# A nanobody interface with a fungal cyclin-dependent kinase regulatory subunit

A loop histidine, able both to form hydrogen bonds and to pack through its flat ring, marked the site studied on the cyclin-dependent kinases regulatory subunit of Rhizopus microsporus. The site also held tyrosines, a second histidine, a glutamate and several nonpolar side chains.

Target sequence: MERVQKQKDVLDYEDKITYSSRYFDDIYEYRHVILPLEIARWLPHHGLMTEEECRALGVSQSVGWQHYMVHAPEPHILLFRRERDFLKKYPELAEKMKEEQEAKKREKEEELIKPRERDESMTTLSESSNAKPDAFVPEKP

Starting nanobody sequence: EVQLVESGGGVVQPGGSLRLSCVASRITVRNSIIAWYRQTPGNQRDWLATIFPPDITNYADSVKGRFTVSRDNAKNTVYLQMNSLRPEDTALYYCRDLATSYWGQGTLVTVSS

Predicted starting complex, target first:
């Protein structure tokens, strides 16, 4: 029941997630993402999240962003960084990571279609069929 | 290395106002996440406010409506405007760059009659 409620909250509120522009130092590019309260209540209590865990909360951005720090007073503001110009410097790695992300998303969608589907509210069974996910260019620049 | 220098503290009566400054070097405040904290002796530092690029702000409930964080990119400075000060606002005030976790030395604010 908790898993179903989490998935519902993400579907209902992912369009309310706010994405900052990128900002930079000499080494990294940075971004922060602000979760609505309805999604933020599902944040883990134990700190940093993997890229997959962030995407499970509805975060839609290109590959390679690392959740690098938790600001405890404001845990709903996710702080991301990656090497500056990551997508330009590592295009083959970025494509491989994107393919892995798409494979995991397809696997999760198949899990939602199995017999449990009849006992739960219909969720969107597919959000992006054969197209690449919008996470590659999730926000204005 | 990042350097942050707080100033503007002093003694003020209850109901008064002060503006604190946090002057940064080796980082550009336009692109930085800067937070203000305060500390009383024997206690942990309490978060007060954060400013995010481009100018998104957030506040602890205890200071919301009384304190305002802002920045002047030309002076590479972040400000904390403190209004309606109370004796419980007496503390050492620090700014912090969240990305590097660097702390300044702090500036003392005393609110007393």
């Amino acid at each position: 029941m908790e898993r179903v409620q989490k998935q519902k909250d993400v579907l209902d509120y992912e369009d309310k997630i706010t994405y900052s522009s990128r900002y930079f130092d000499d080494i990294y590019e940075y971004r922060h993402v602000i979760l609505p309260l309805e999604i933020a209540r599902w944040l883990p209590h134990h700190g940093l999240m993997t890229e997959e865990e962030c995407r499970a909360l509805g975060v839609s951005q290109s590959v390679g962003w690392q959740h690098y720090m938790v600001h405890a007073p404001e845990p709903h503001i996710l702080l991301f960084r990656r090497e500056r110009d990551f997508l330009k410097k590592y295009p083959e790695l970025a494509e491989k990571m994107k393919e892995e992300q798409e494979a995991k998303k397809r696997e999760k969608e198949e899990e939602l279609i199995k017999p449990r589907e009849r006992d739960e509210s219909m969720t969107t069974l597919s959000e992006s069929s054969n197209a690449k996910p919008d996470a590659f260019v999730p926000e204005k620049p | 290395e990042v350097q942050l220098v707080e100033s503007g503290g002093g003694v003020v009566q209850p109901g008064g106002s002060l503006r604190l400054s946090c002057v940064a070097s080796r980082i550009t405040v336009r692109n930085s996440i800067i937070a203000w904290y305060r500390q009383t002796p024997g206690n942990q530092r309490d978060w007060l406010a954060t400013i995010f690029p481009p100018d998104i702000t957030n506040y602890a409930d205890s200071v919301k409506g009384r304190f305002t964080v802002s920045r002047d990119n030309a002076k590479n400075t972040v400000y904390l405007q403190m209004n309606s000060l109370r004796p419980e606002d007496t503390a050492l005030y620090y700014c912090r760059d969240l990305a590097t976790s660097y702390w300044g030395q702090g500036t003392l604010v005393t609110v007393s009659s």

All structures and changes in binding were computational predictions, unconfirmed by measurement. Residues were numbered sequentially along each chain, without an antibody scheme. Each round introduced mutations into the parent sequence, the best design at that point, and only improvements were carried forward.

Initially, the loop histidine, target H71, formed hydrogen bonds with binder W47 in the framework and T50 in CDR2, and packed against binder L98 in CDR3. CDR2 also reached target Y23, H32, E74 and I77, while CDR1 met target Y23.

## The CDR2 and CDR3 contact surface

Round 1 changed I to A at position 33 in CDR1 and L to Y at position 98. The isoleucine had grazed target Y23 and L79, and the leucine had rested on target H71. For this variant, the predicted strength of binding shrank greatly, and no reliable complex emerged. Lost nonpolar surface or crowding by the tyrosine could have been responsible.

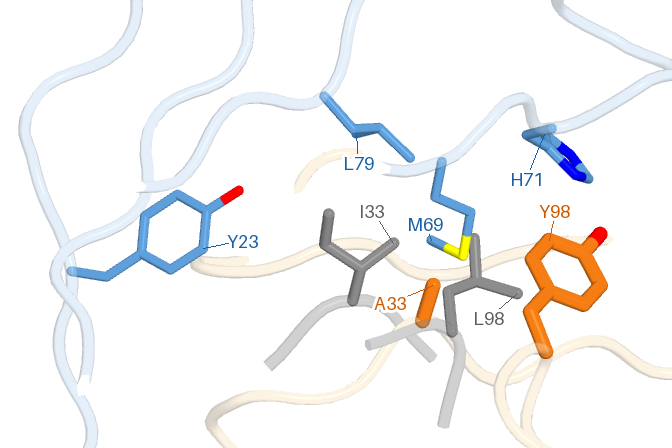
L to Y at position 98 and I to A at position 33 near target Y23, M69, H71 and L79, with old side chains gray, new ones orange and target residues blue. The close-ups each come from a single predicted structure, whose polar contacts are dashed; the text goes by what most predictions agree on, which may be fewer bonds.

Round 2 changed N to K at position 58 in CDR2 and L to V at position 98. The asparagine had hydrogen-bonded to target E74, and the leucine had contacted target H71. When both were introduced, predicted binding improved, and the variant became the parent sequence.

Binder K58 lay against target I77, and binder V98 against target M69 and H71. Binder I33, T50 and A99 gained packing with target L79, H71 and M69, respectively, although binder T50 and F52 lost contacts with target E74 and binder N31 left target Y23. Broader nonpolar packing may have outweighed the lost hydrogen bonds, but neither mutation could be credited alone.

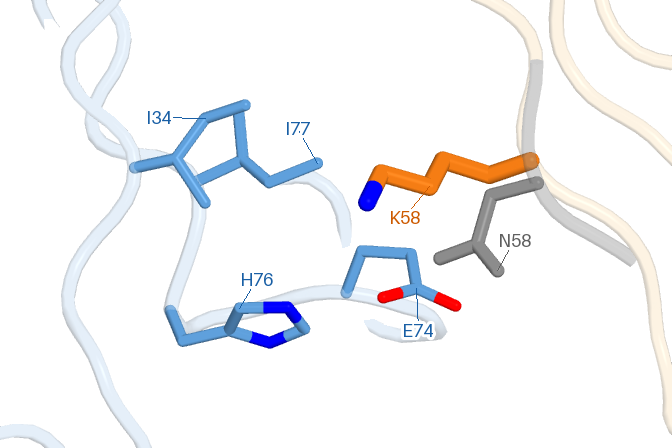
N to K at position 58, with target I34, E74, H76 and I77.

Round 3 changed F to Y at position 52 and P to I at position 53, both in CDR2. The phenylalanine had covered target H32, I77 and L79, and the proline had met target Y23. The pair yielded a far looser predicted binder with no dependable placement. Burying a hydroxyl or reshaping the loop may have been costly.

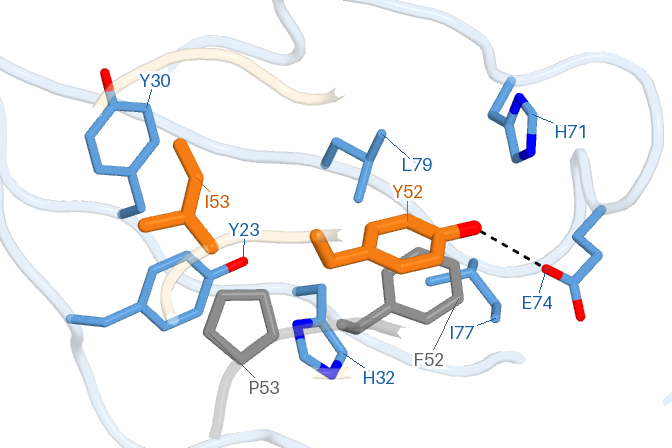
F to Y at position 52 and P to I at position 53, with target Y23, H32, I77 and L79.

Round 4 changed A to I at position 99 in CDR3, where alanine had touched target M69. Upon this mutation, the complex was predicted to form far more readily, and the variant became the parent sequence. Binder I99 packed against target Y30, suggesting that the longer, branched side chain reached an aromatic surface beyond the range of a methyl group. Elsewhere, binder N31 regained target Y23, and target H32 gained a hydrogen bond to the backbone of binder P53 while losing its packing with binder I56.

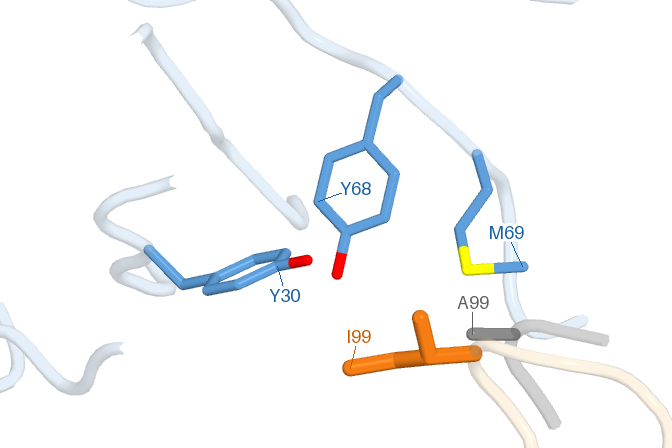
A to I at position 99, with target Y30, Y68 and M69.

## CDR1 and the lighter contacts

Round 5 changed N to L at position 31 and I to Y at position 33. The asparagine had touched target Y23 and hydrogen-bonded to the backbone of target F24, while the isoleucine had rested on target L79. Carrying both, the nanobody was expected to bind much more weakly than the parent sequence. Its position became uncertain, possibly because leucine could not supply that hydrogen bond or because tyrosine was too large.

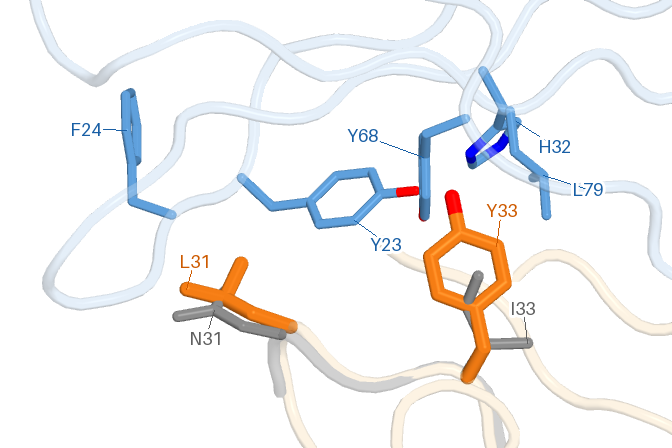
I to Y at position 33 and N to L at position 31, overlaid on the parent's pose near target Y23, F24 and L79.

Round 6 changed A to Y at position 35 in CDR1 and I to V at position 56 in CDR2. The alanine had only brushed target H71, and the isoleucine target H32 and I34. Computed binding strength fell sharply, leaving no trustworthy complex. A ring in place of a methyl group plausibly crowded target H71, although the valine's effect was not separated.

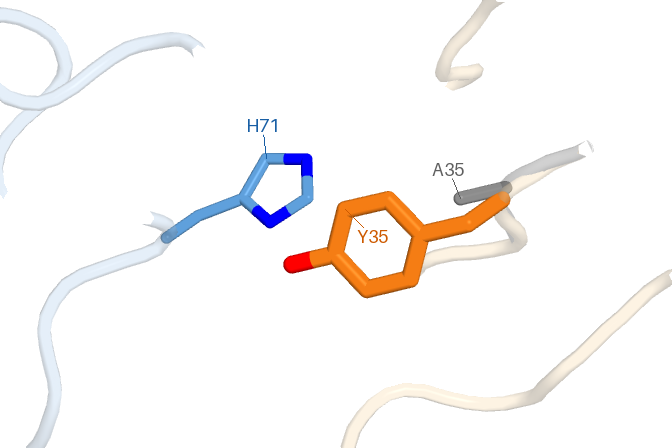
A to Y at position 35, overlaid on the parent's pose beside target H71.

## The target's tyrosines and histidines

Round 7 changed P to A at position 53 and I to F at position 99. The proline had engaged target Y23 and H32, and the isoleucine target Y30. With these mutations, modelled binding weakened greatly and no arrangement was convincing. Alanine may have loosened CDR2, or the rigid phenyl ring may have fitted poorly beside target Y30.

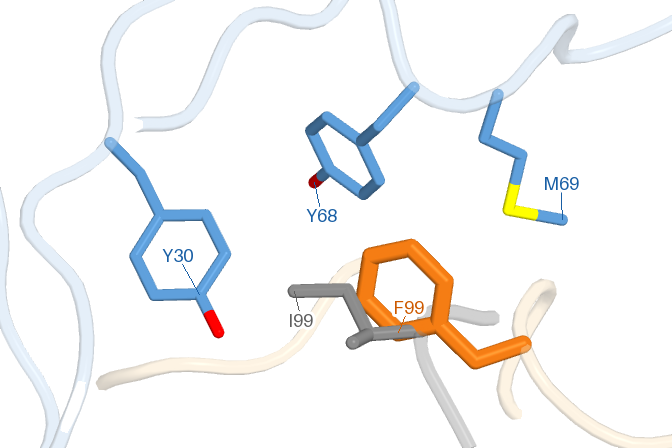
I to F at position 99, with target Y30, Y68 and M69.

Round 8 changed T to Q at position 50 and V to T at position 98. Both original residues had packed against target H71, with binder T50 also hydrogen-bonding to it. The mutations yielded a much looser predicted binder whose contacts could not be assigned. Glutamine perhaps overreached the hydrogen bond, while the new threonine put a hydroxyl into a nonpolar contact.

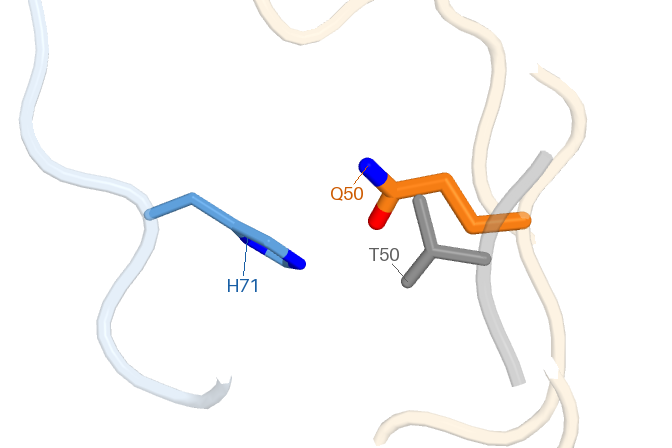
T to Q at position 50, with target H71.

Round 9 changed V to Y at position 98 and I to A at position 99, which had contacted target H71 and Y30, respectively. The complex was predicted to form far less readily and had no reliable geometry. Alanine reversed the favorable mutation of round 4, probably explaining part of the loss, and tyrosine may have added crowding.

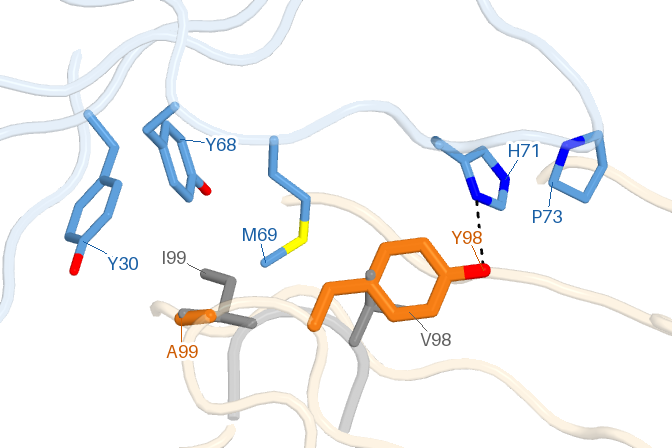
V to Y at position 98 and I to A at position 99, with target Y30, M69 and H71.

Round 10 changed only P to S at position 53, where proline had lain against target Y23 and made a backbone hydrogen bond to target H32. Carrying serine, the nanobody was predicted to be a far weaker binder and could not be placed with confidence. Since serine retained a backbone carbonyl, the loss pointed to the packing or conformational restraint of the proline ring.

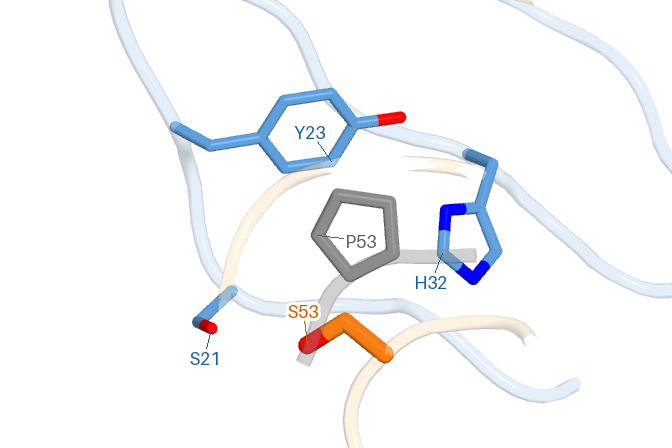
P to S at position 53, with target S21, Y23 and H32.

Round 11 changed N to L at position 31 and I to L at position 33. The asparagine had engaged target Y23 and F24, and the isoleucine target L79. Predicted binding strength dropped steeply, with no credible bound structure. The leucine at position 31, shared with round 5, cast suspicion on the missing hydrogen bond, but position 33 had changed both times.

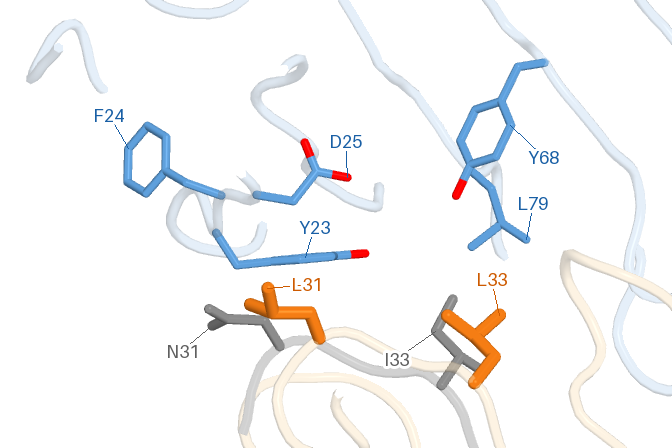
N to L at position 31 and I to L at position 33, with target Y23, F24 and L79.

## CDR2 against the target's strands

Round 12 changed F to S at position 52 and I to F at position 56. The phenylalanine had packed against target H32 and I77, while the isoleucine had skimmed target H32 and I34. When both were introduced, predicted binding weakened severely and the interface was unresolved. Serine probably gave up nonpolar packing that a ring at position 56 could not replace.

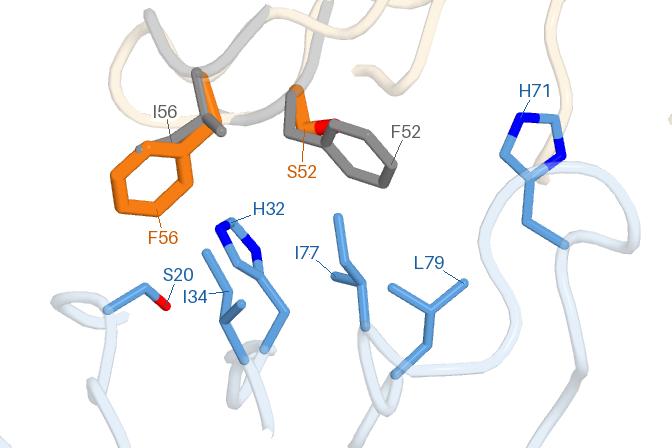
F to S at position 52 and I to F at position 56, overlaid on the parent's pose near target H32, I34 and I77.

Round 13 changed P to I at position 53 alone, replacing the partner of target Y23 and H32. This yielded a far looser predicted binder with no settled orientation. Taken with the serine result, it suggested that proline's shape mattered and that hydrophobicity was insufficient.

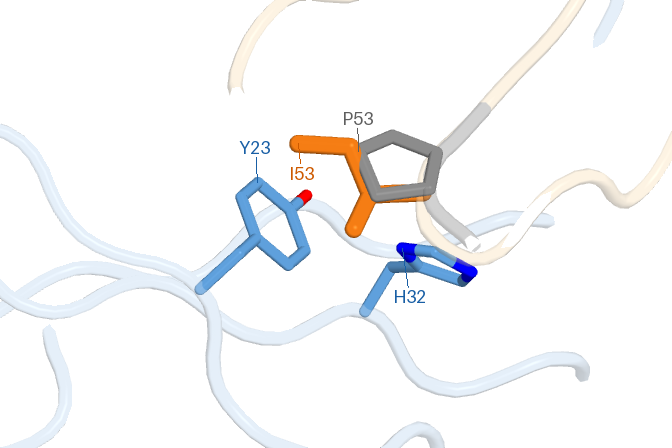
P to I at position 53, overlaid on the parent's pose near target Y23 and H32.

Round 14 changed F to M at position 52 and V to A at position 98. The phenylalanine had met target H32 and I77, and the valine target H71. Upon these mutations, the modelled complex formed much less readily and its structure was uncertain. Both replacements were nonpolar, so the loss of a flat ring or of side-chain volume was a plausible cause.

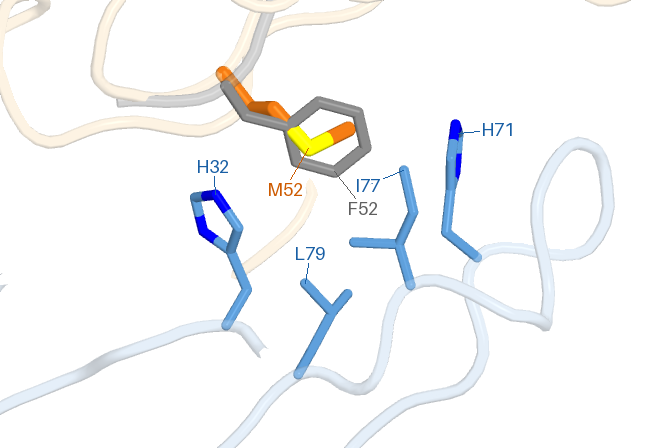
F to M at position 52, with target H32, H71, I77 and L79.

Round 15 changed K to L at position 58, where lysine had lain along target E74 and I77. Carrying leucine, the nanobody was expected to bind far more weakly. Leucine kept both contacts, but binder T50 lost its packing with target H71, and binder P53 its backbone hydrogen bond to target H32. Local packing therefore did not explain the loss. Lysine's positive charge may have suited the neighboring glutamate, although no salt bridge was identified.

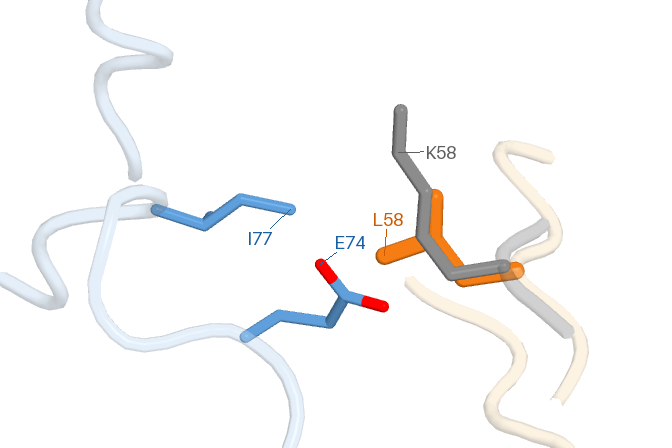
K to L at position 58, with target E74 and I77.

## The histidine loop and adjoining strands

Round 16 changed V to I at position 29 in CDR1 and V to L at position 98. The first valine had made no persistent target contact, and the second had touched target H71. For this variant, the predicted strength of binding grew, and it became the parent sequence.

Binder L98 reached both target M69 and H71, and binder W47 gained packing and a hydrogen bond with target H71. Binder I29 still lacked a stable contact, so the longer leucine was the likelier contributor, though an indirect effect of position 29 remained possible. This return to the starting leucine also suggested that valine had not driven the gain in round 2.

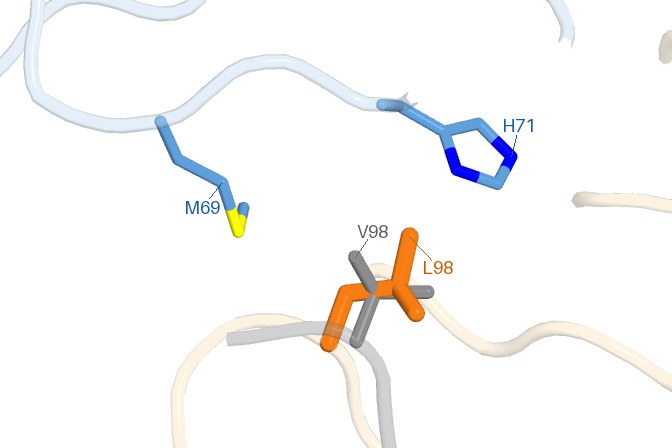
V to L at position 98, with target M69 and H71.

Round 17 changed F to N at position 52, where the ring had rested on target I77 and L79. When asparagine was introduced, predicted binding weakened greatly, and no dependable complex remained. A small polar amide was presumably a poor partner for these aliphatic side chains.

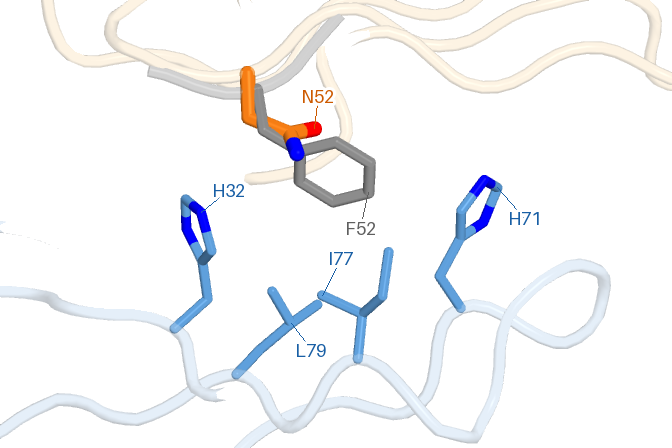
F to N at position 52, overlaid on the parent's pose near target H32, H71, I77 and L79.

## The assembled interface

The best design came from round 16. It carried V to I at position 29, N to K at position 58 and A to I at position 99, and was predicted to bind far better than the starting nanobody, with a confidently modelled interface.

Final sequence: EVQLVESGGGVVQPGGSLRLSCVASRITIRNSIIAWYRQTPGNQRDWLATIFPPDITKYADSVKGRFTVSRDNAKNTVYLQMNSLRPEDTALYYCRDLITSYWGQGTLVTVSS

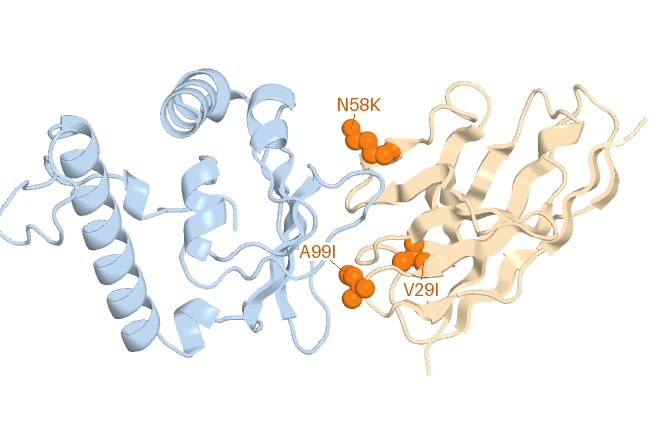
The final complex, with the target pale blue, the binder pale orange and side chains that differ from the start as orange spheres.

The predictions favored a binder that surrounded target H71 with hydrogen-bonding W47 and T50 and an aliphatic residue at position 98, probably best as leucine. The clearest single gain came from isoleucine at position 99, against target Y30. In CDR2, single mutations supported phenylalanine at position 52 over target I77 and L79, proline at position 53 beside target Y23 and H32, and lysine at position 58 near target E74. Binder N31, bonded to the backbone of target F24, and binder I33, against target L79, also appeared worth keeping, though they were only changed in pairs of mutations.

The predictions argued against replacing the proline, putting a small polar residue at position 52 or exchanging the lysine for leucine. They also disfavored aromatic rings at binder positions 33, 35, 98 and 99, with less certainty because each was accompanied by another mutation.